The starting design is a nanobody modelled against a rhodanese-like domain-containing protein from Rhodococcus, with its CDR2 lying along the target's N-terminal strand.

Target sequence, possibly one domain of the protein: MVELNSGSSVAPEVAHQVVSDGGMLIDVRRVATREEAGVINGAISVLKPDVTIRFGSGGDLEHAARDRPIVVFCTSEGGSGPVVEQLAAMGFTPVVHVSGGYPAWRGAGLDPLPESATGSWS

Starting nanobody: QVQLQESGGGLVQAGGSLRLSCAASGSIDSMKIVGWYRQAPGKQREFVAISMRRFTILAGSVKGRFTISRDNAKNTVYLQMNSLEPEDTAVYYCNVRQNKENYWGQGTQVTVSA

Structure prediction before any mutation:
């Protein structure tokens, strides 16, 4: 049993297991980056400027459960860190992000995420 | 439907320990994510700890003092609380997620006196 702290970065293998166990995976890379580098099937794309709008009142993610674990990734930890802080400020907890970002996730050779791990849940 | 019943709360002096239990019953398929949250008077409910199949995640404020565990054969979740501080005073709620459903217990009071 591995112990993690909310707000921290975690290895891609750990992030994969959090999502596989019922966490939500959020891709905050720009559209061009996703088109060039590829995506993680099962991740919900949320542009960084849109976090407040998407999760706020009237947004399509407004009803995402505040207590569902969230994994955020960008190309690097520098990109995902501010989003982790922003989601925590909006009441989401626990929230972690991927150490080494998308390149590390891709390089880890991880199995596809189960379908049960996708989508926003209330 | 899943029903959750917390127990083990009470009054304890600072530095002391308590162990909370949460028994789950009803239509249990799989307890994929189980956890503990707490709410002090006049404050928002805050995250304490969750347990997943291979991982636990703890709030920074309880790291090193609290341990979450589970007994899947008994459908029971535990929170071992050591080195308790007055700031830990709150109602503690058990939480279980399964099949995209989210269930909460009624809560158990923990009071830590100076």

Numbering runs sequentially along each chain, without an antibody scheme. All structures and binding effects here are model predictions, so experiments could tell a different story.

Binder R54, T56 and L58 pair backbone to backbone with target V2, L4 and S6. Binder M52 and F55 lean on the target helix carrying Q17, V18 and D21, while I33, F47, I50 and I57 cover the loops around target P69 and P94. Binder Y37 and the CDR3 residues R97 and N102 gather at target D67. Each trial mutates the incumbent, meaning the best design so far, and is compared with it.

Trial 1 is L58Y, and modelling suggests the binder retains its affinity. Like leucine, tyrosine rests against target E3 and makes backbone hydrogen bonds to target L4 and S6. Those bonds need no particular side chain, which probably explains the indifference. L58 stays.

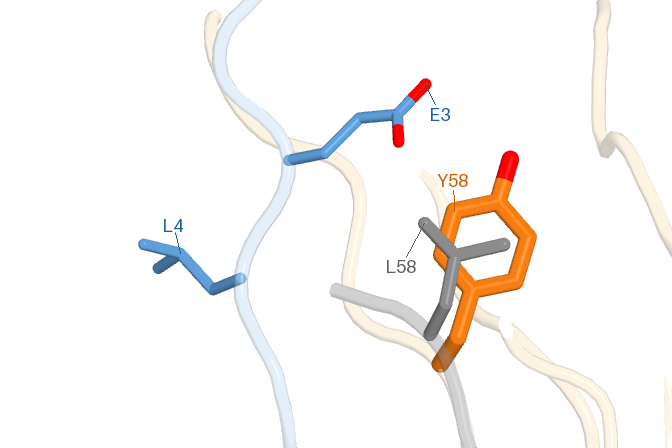
L58Y beside target E3 and L4, with the old side chain gray, the new one orange and target residues blue. Only one of the repeated predictions is pictured each time, with dashes for its possible hydrogen bonds; the text goes by what most predictions agree on, which may be fewer bonds.

Trial 2 is R53K, and the predicted call is better. This CDR2 arginine hydrogen-bonds through its backbone to target D21, whereas lysine only grazes target M1 and D21. The positive charge is kept next to an acidic residue, but the contacts do not explain the gain. K53 joins the incumbent.

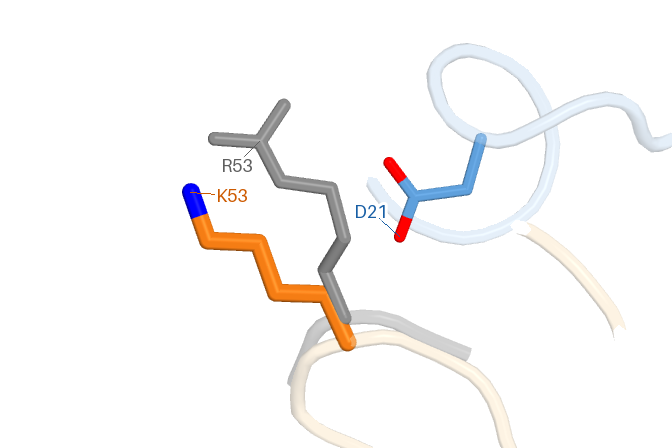
R53K with target D21.

In trial 3, the R97V variant is predicted to engage the target less strongly than the incumbent. Arginine reaches from CDR3 to hydrogen-bond with the backbone of target R66 and lie against target R68. Valine just brushes R68, and likely lacks both the reach and the donor groups this polar loop calls for. R97 stays.

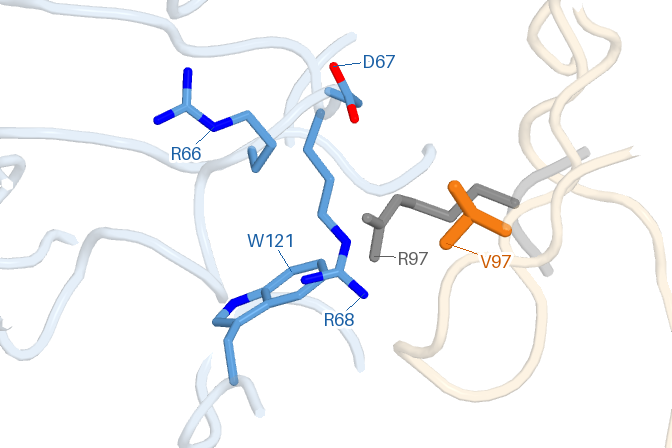
R97V with target R66, D67, R68 and W121.

Carrying I57V, the mutation in trial 4, the binder is expected to attach less firmly. Isoleucine touches target L4, N5, S6 and P94, and valine keeps only L4 and P94. Binder I33 and F47 also slip off target P69 and P94, respectively. New contacts appear, including a salt bridge from binder K63 to target E3, but apparently do not make up for the thinner packing. I57 stays.

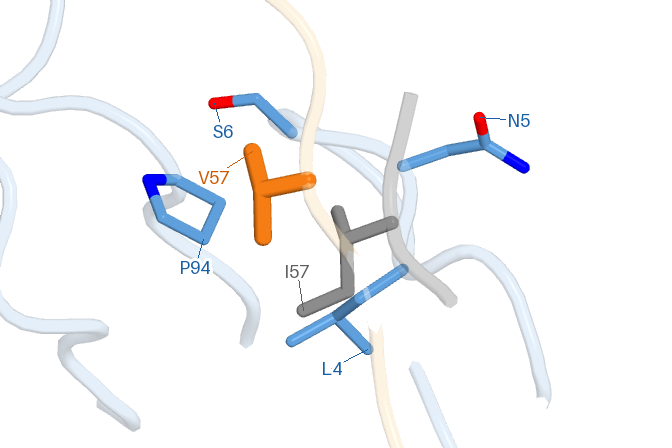
I57V with target L4, N5, S6 and P94.

When F55V is introduced in trial 5, the modelled complex is much tighter. Phenylalanine spreads over target V2, L4, V14 and Q17, while valine settles against L4 and V18. My reading is that the space between the target's strand and helix suits a compact hydrophobic group, and a ring touches more of it without fitting well. V55 is carried forward.

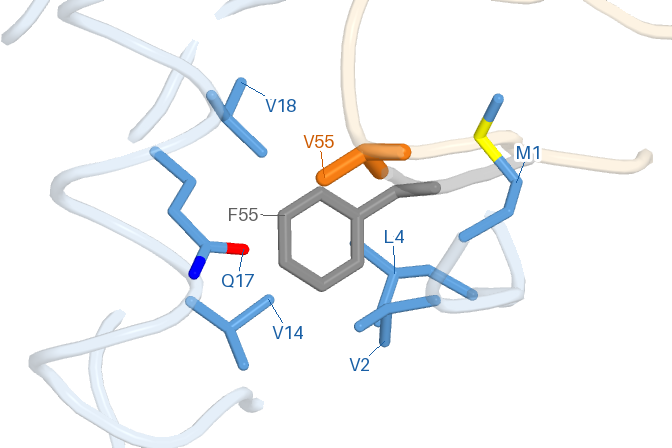
F55V with target M1, V2, L4, V14, Q17 and V18.

Predicted affinity after R54Y, in trial 6, is reduced. In the incumbent, this arginine now lies against target Q17 and holds target D21 through a salt bridge and a backbone hydrogen bond. Tyrosine keeps the Q17 contact and the pairing with target V2, but loses both links to D21. Binder K53 picks up a backbone bond to D21, which seems a poor substitute for the charge pair. R54 stays.

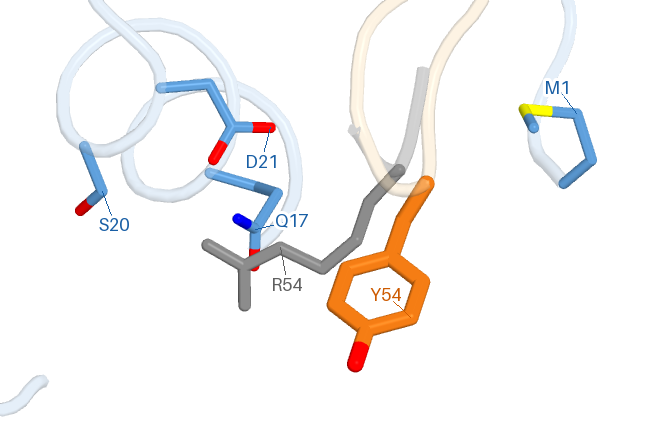
R54Y with target M1, Q17, S20 and D21.

Trial 7 is N102S, and modelling suggests the binder gains affinity. The asparagine hardly reaches target D67 in the incumbent, but serine hydrogen-bonds to it. Binder R97 also closes in on D67 and bonds to the backbone of target S122, and binder Y37 bonds to the backbone of target T93. The smaller side chain may let this whole face seat better. S102 is kept.

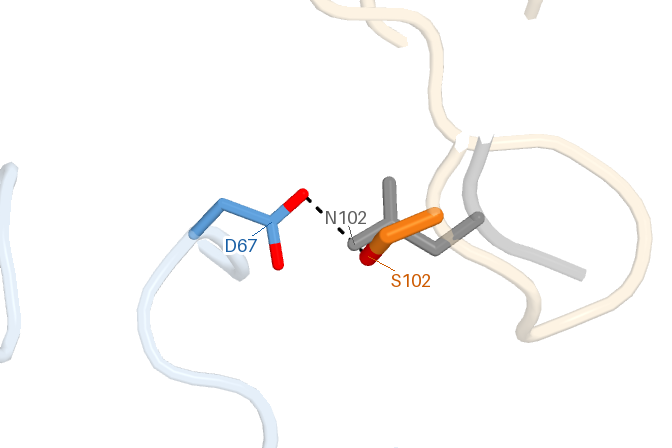
N102S with target D67.

Trial 8 is S102D, and the computed call is far worse. Serine's hydrogen bond to target D67 goes, and aspartate finds no lasting partner. Binder N95 loses its hydrogen bond to D67, R97 trades its salt bridge there for a backbone bond, and Y37 lets go of target T93. Repulsion between the carboxylates plausibly adds to the cost of replacing serine. S102 stays.

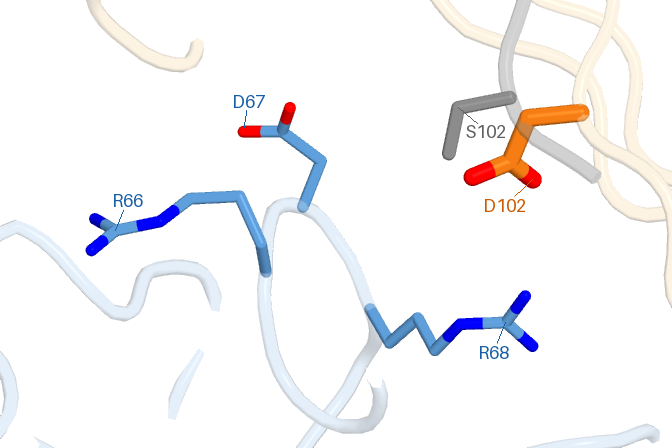
S102D with target R66, D67 and R68.

In trial 9, the L58F variant is predicted to engage the target about as strongly as the incumbent. Phenylalanine reproduces leucine's contact with target E3 and its backbone pairing with target L4 and S6. With or without a hydroxyl, a ring seems to add nothing here. L58 stays.

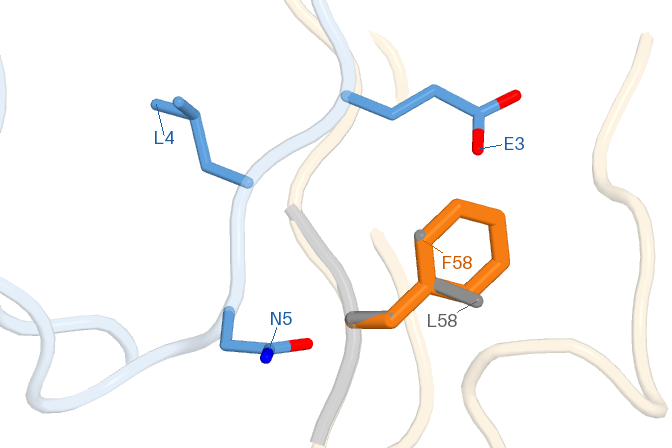
L58F with target E3, L4 and N5.

With K53W, in trial 10, the binder is expected to attach far less firmly. Both side chains rest against target D21, and binder K100 even gains contact with target W121, so the contacts leave the drop unexplained. Losing a positive charge beside an aspartate could matter, as could the rigid bulk of the indole. K53 stays.

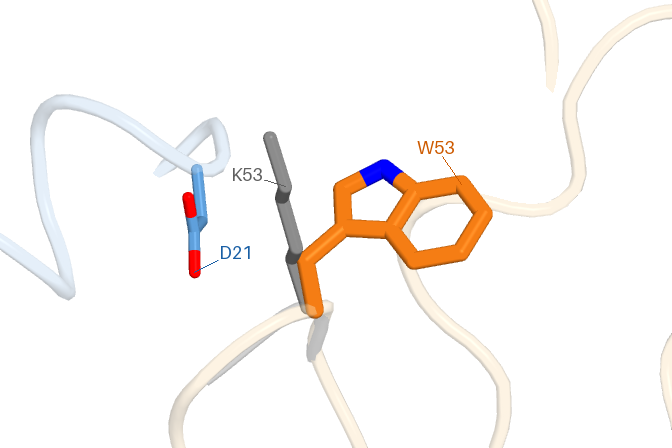
K53W with target D21.

When R54G is introduced in trial 11, the predicted complex is much weaker. The backbone bond to target V2 survives, but the D21 salt bridge and Q17 contact vanish with the side chain. Binder M52 also pulls away from target G22 and P69. Glycine may cost more than tyrosine because it gives up packing as well as charge, and could loosen CDR2. R54 stays.

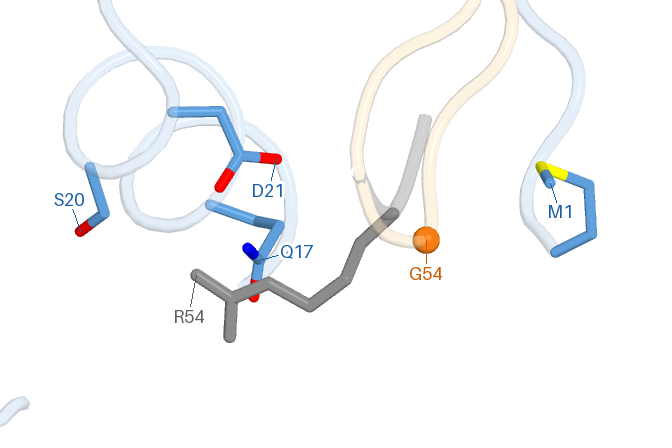
R54G with target M1, Q17, S20 and D21.

Modelled affinity after R54V, in trial 12, is reduced. Valine keeps the backbone bond to target V2 and touches target Q17, but cannot form the salt bridge to target D21. As with tyrosine and glycine, binder M52 leaves target G22. The shared pattern suggests that packing recovers part of what arginine offers and the charge pair supplies the rest. R54 stays.

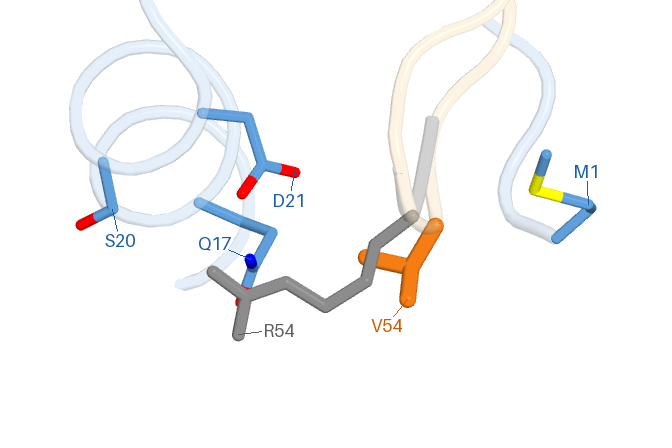
R54V with target M1, Q17, S20 and D21.

Trial 13 is S102M, and modelling suggests the binder loses a great deal of affinity. Methionine lies against target D67 where serine hydrogen-bonds to it. Binder N95 and R97 lose contacts with D67, and Y37 loses its bond to target T93. A long nonpolar chain probably crowds the polar groups around this carboxylate. S102 stays.

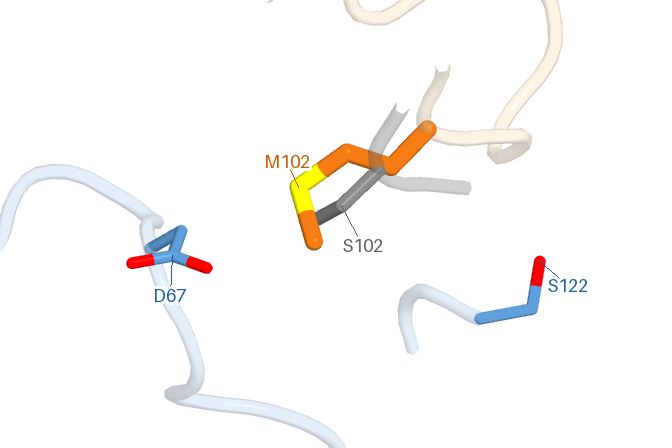
S102M with target D67 and S122.

Trial 14 is K100R, and the predicted call is no real difference. This CDR3 lysine skims target S120 and S122, whereas arginine lies against target W121, and binder M52 loses touch with target G22. Either the changes cancel or this contact with the target's C-terminal tail counts for little. K100 stays.

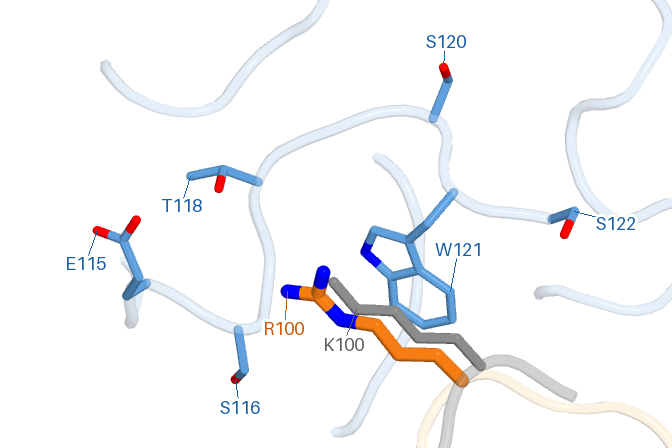
K100R with target E115, S116, T118, S120, W121 and S122.

In trial 15, the S102K variant is predicted to engage the target far less strongly than the incumbent. Lysine replaces serine's hydrogen bond with a salt bridge to target D67. Yet binder N95 and R97 again lose contacts with D67, and Y37 with target T93. Since acidic, nonpolar and basic replacements all disturb this network, size seems to matter more than charge. S102 stays.

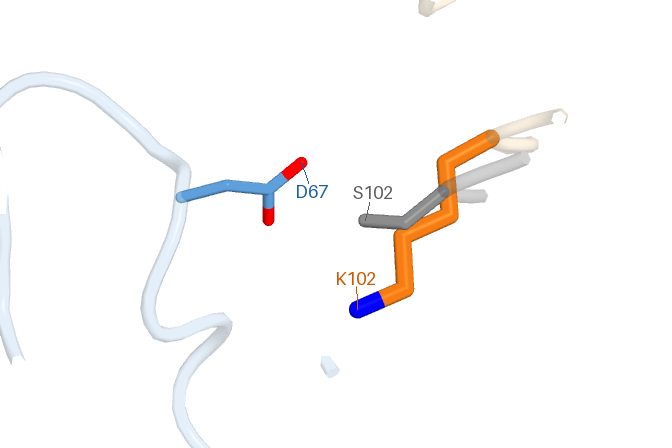
S102K with target D67.

Carrying I50L, in trial 16, the binder is expected to attach with about equal firmness. Either CDR2 side chain sits against target P69 and P94. The proline rings appear to accept a hydrophobic group of this size wherever it branches. I50 stays.

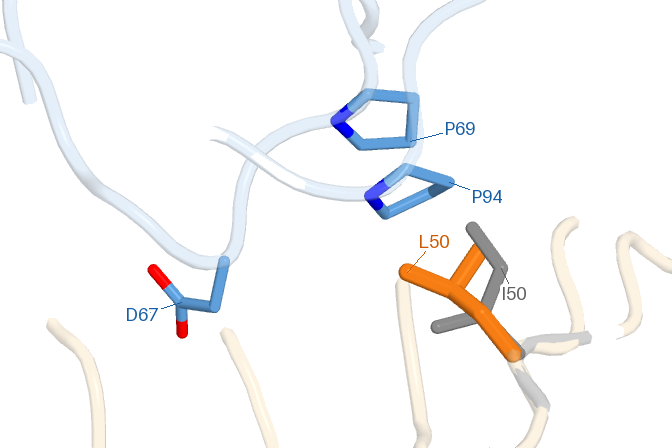
I50L with target D67, P69 and P94.

When L58N is introduced in trial 17, the modelled complex is essentially no different. Asparagine hydrogen-bonds to target E3 where leucine simply rests on it, and the backbone bonds to target L4 and S6 persist. A polar side chain doing as well as aliphatic and aromatic ones suggests that the main chain does the work. L58 stays.

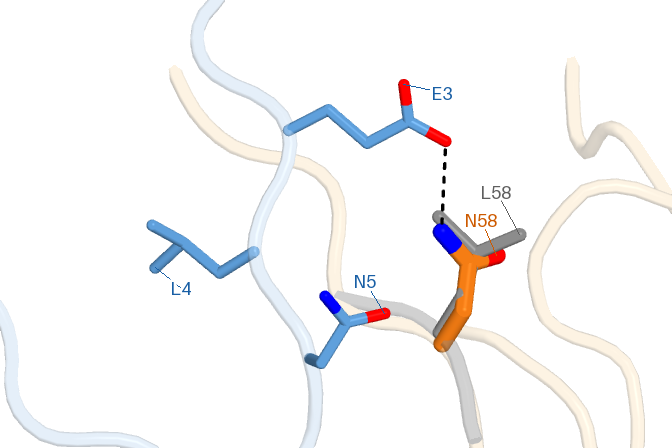
L58N with target E3, L4 and N5.

Predicted affinity after V55W, in trial 18, is sharply reduced. Valine nestles against target L4 and V18, but the tryptophan variant yields no reliable binding arrangement, so its contacts cannot be described. Crowding is a reasonable guess, given that phenylalanine also does much worse than valine. V55 stays.

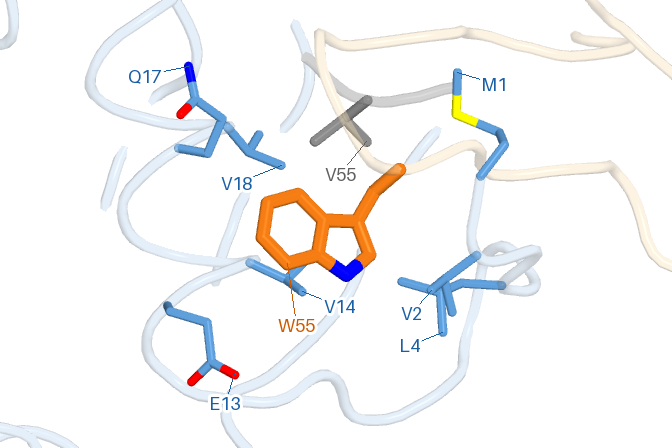
V55W with target M1, V2, L4, E13, V14, Q17 and V18.

The best design overall carries R53K, F55V and N102S. It is predicted to bind far better than the start, and its interface is modelled with confidence.

Final nanobody: QVQLQESGGGLVQAGGSLRLSCAASGSIDSMKIVGWYRQAPGKQREFVAISMKRVTILAGSVKGRFTISRDNAKNTVYLQMNSLEPEDTAVYYCNVRQNKESYWGQGTQVTVSA

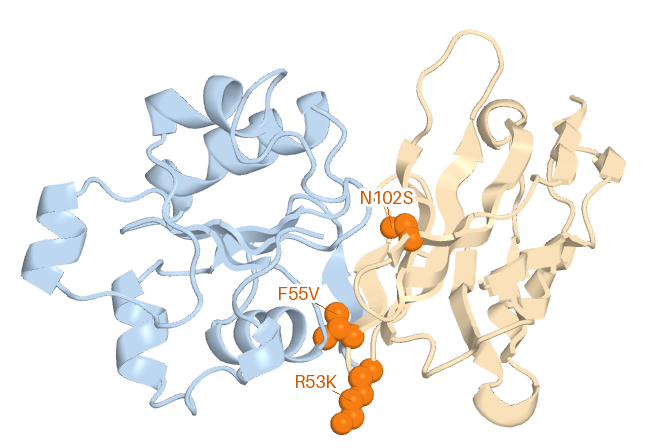
The final complex, with the target pale blue, the binder pale orange and side chains that differ from the start as orange spheres.

For this target, the predictions favor a binder whose CDR2 backbone, at positions 54, 56 and 58, pairs with target V2, L4 and S6. Position 55 does best with a compact valine against target L4 and V18, and poorly with aromatic rings. Position 57 prefers isoleucine to the shorter valine, while either isoleucine or leucine at 50 covers target P69 and P94. Beside target D21, the predictions favor arginine at 54 for its salt bridge, and lysine at 53 over arginine and especially tryptophan.

Around target D67, they favor a small serine at binder position 102, which appears to leave room for binder Y37, N95 and a long, basic R97. Avoid shortening R97 to valine or putting larger side chains at 102, even one that makes its own salt bridge. Binder position 58 tolerates every replacement tried and 100 takes lysine or arginine, with no predicted gain from those swaps.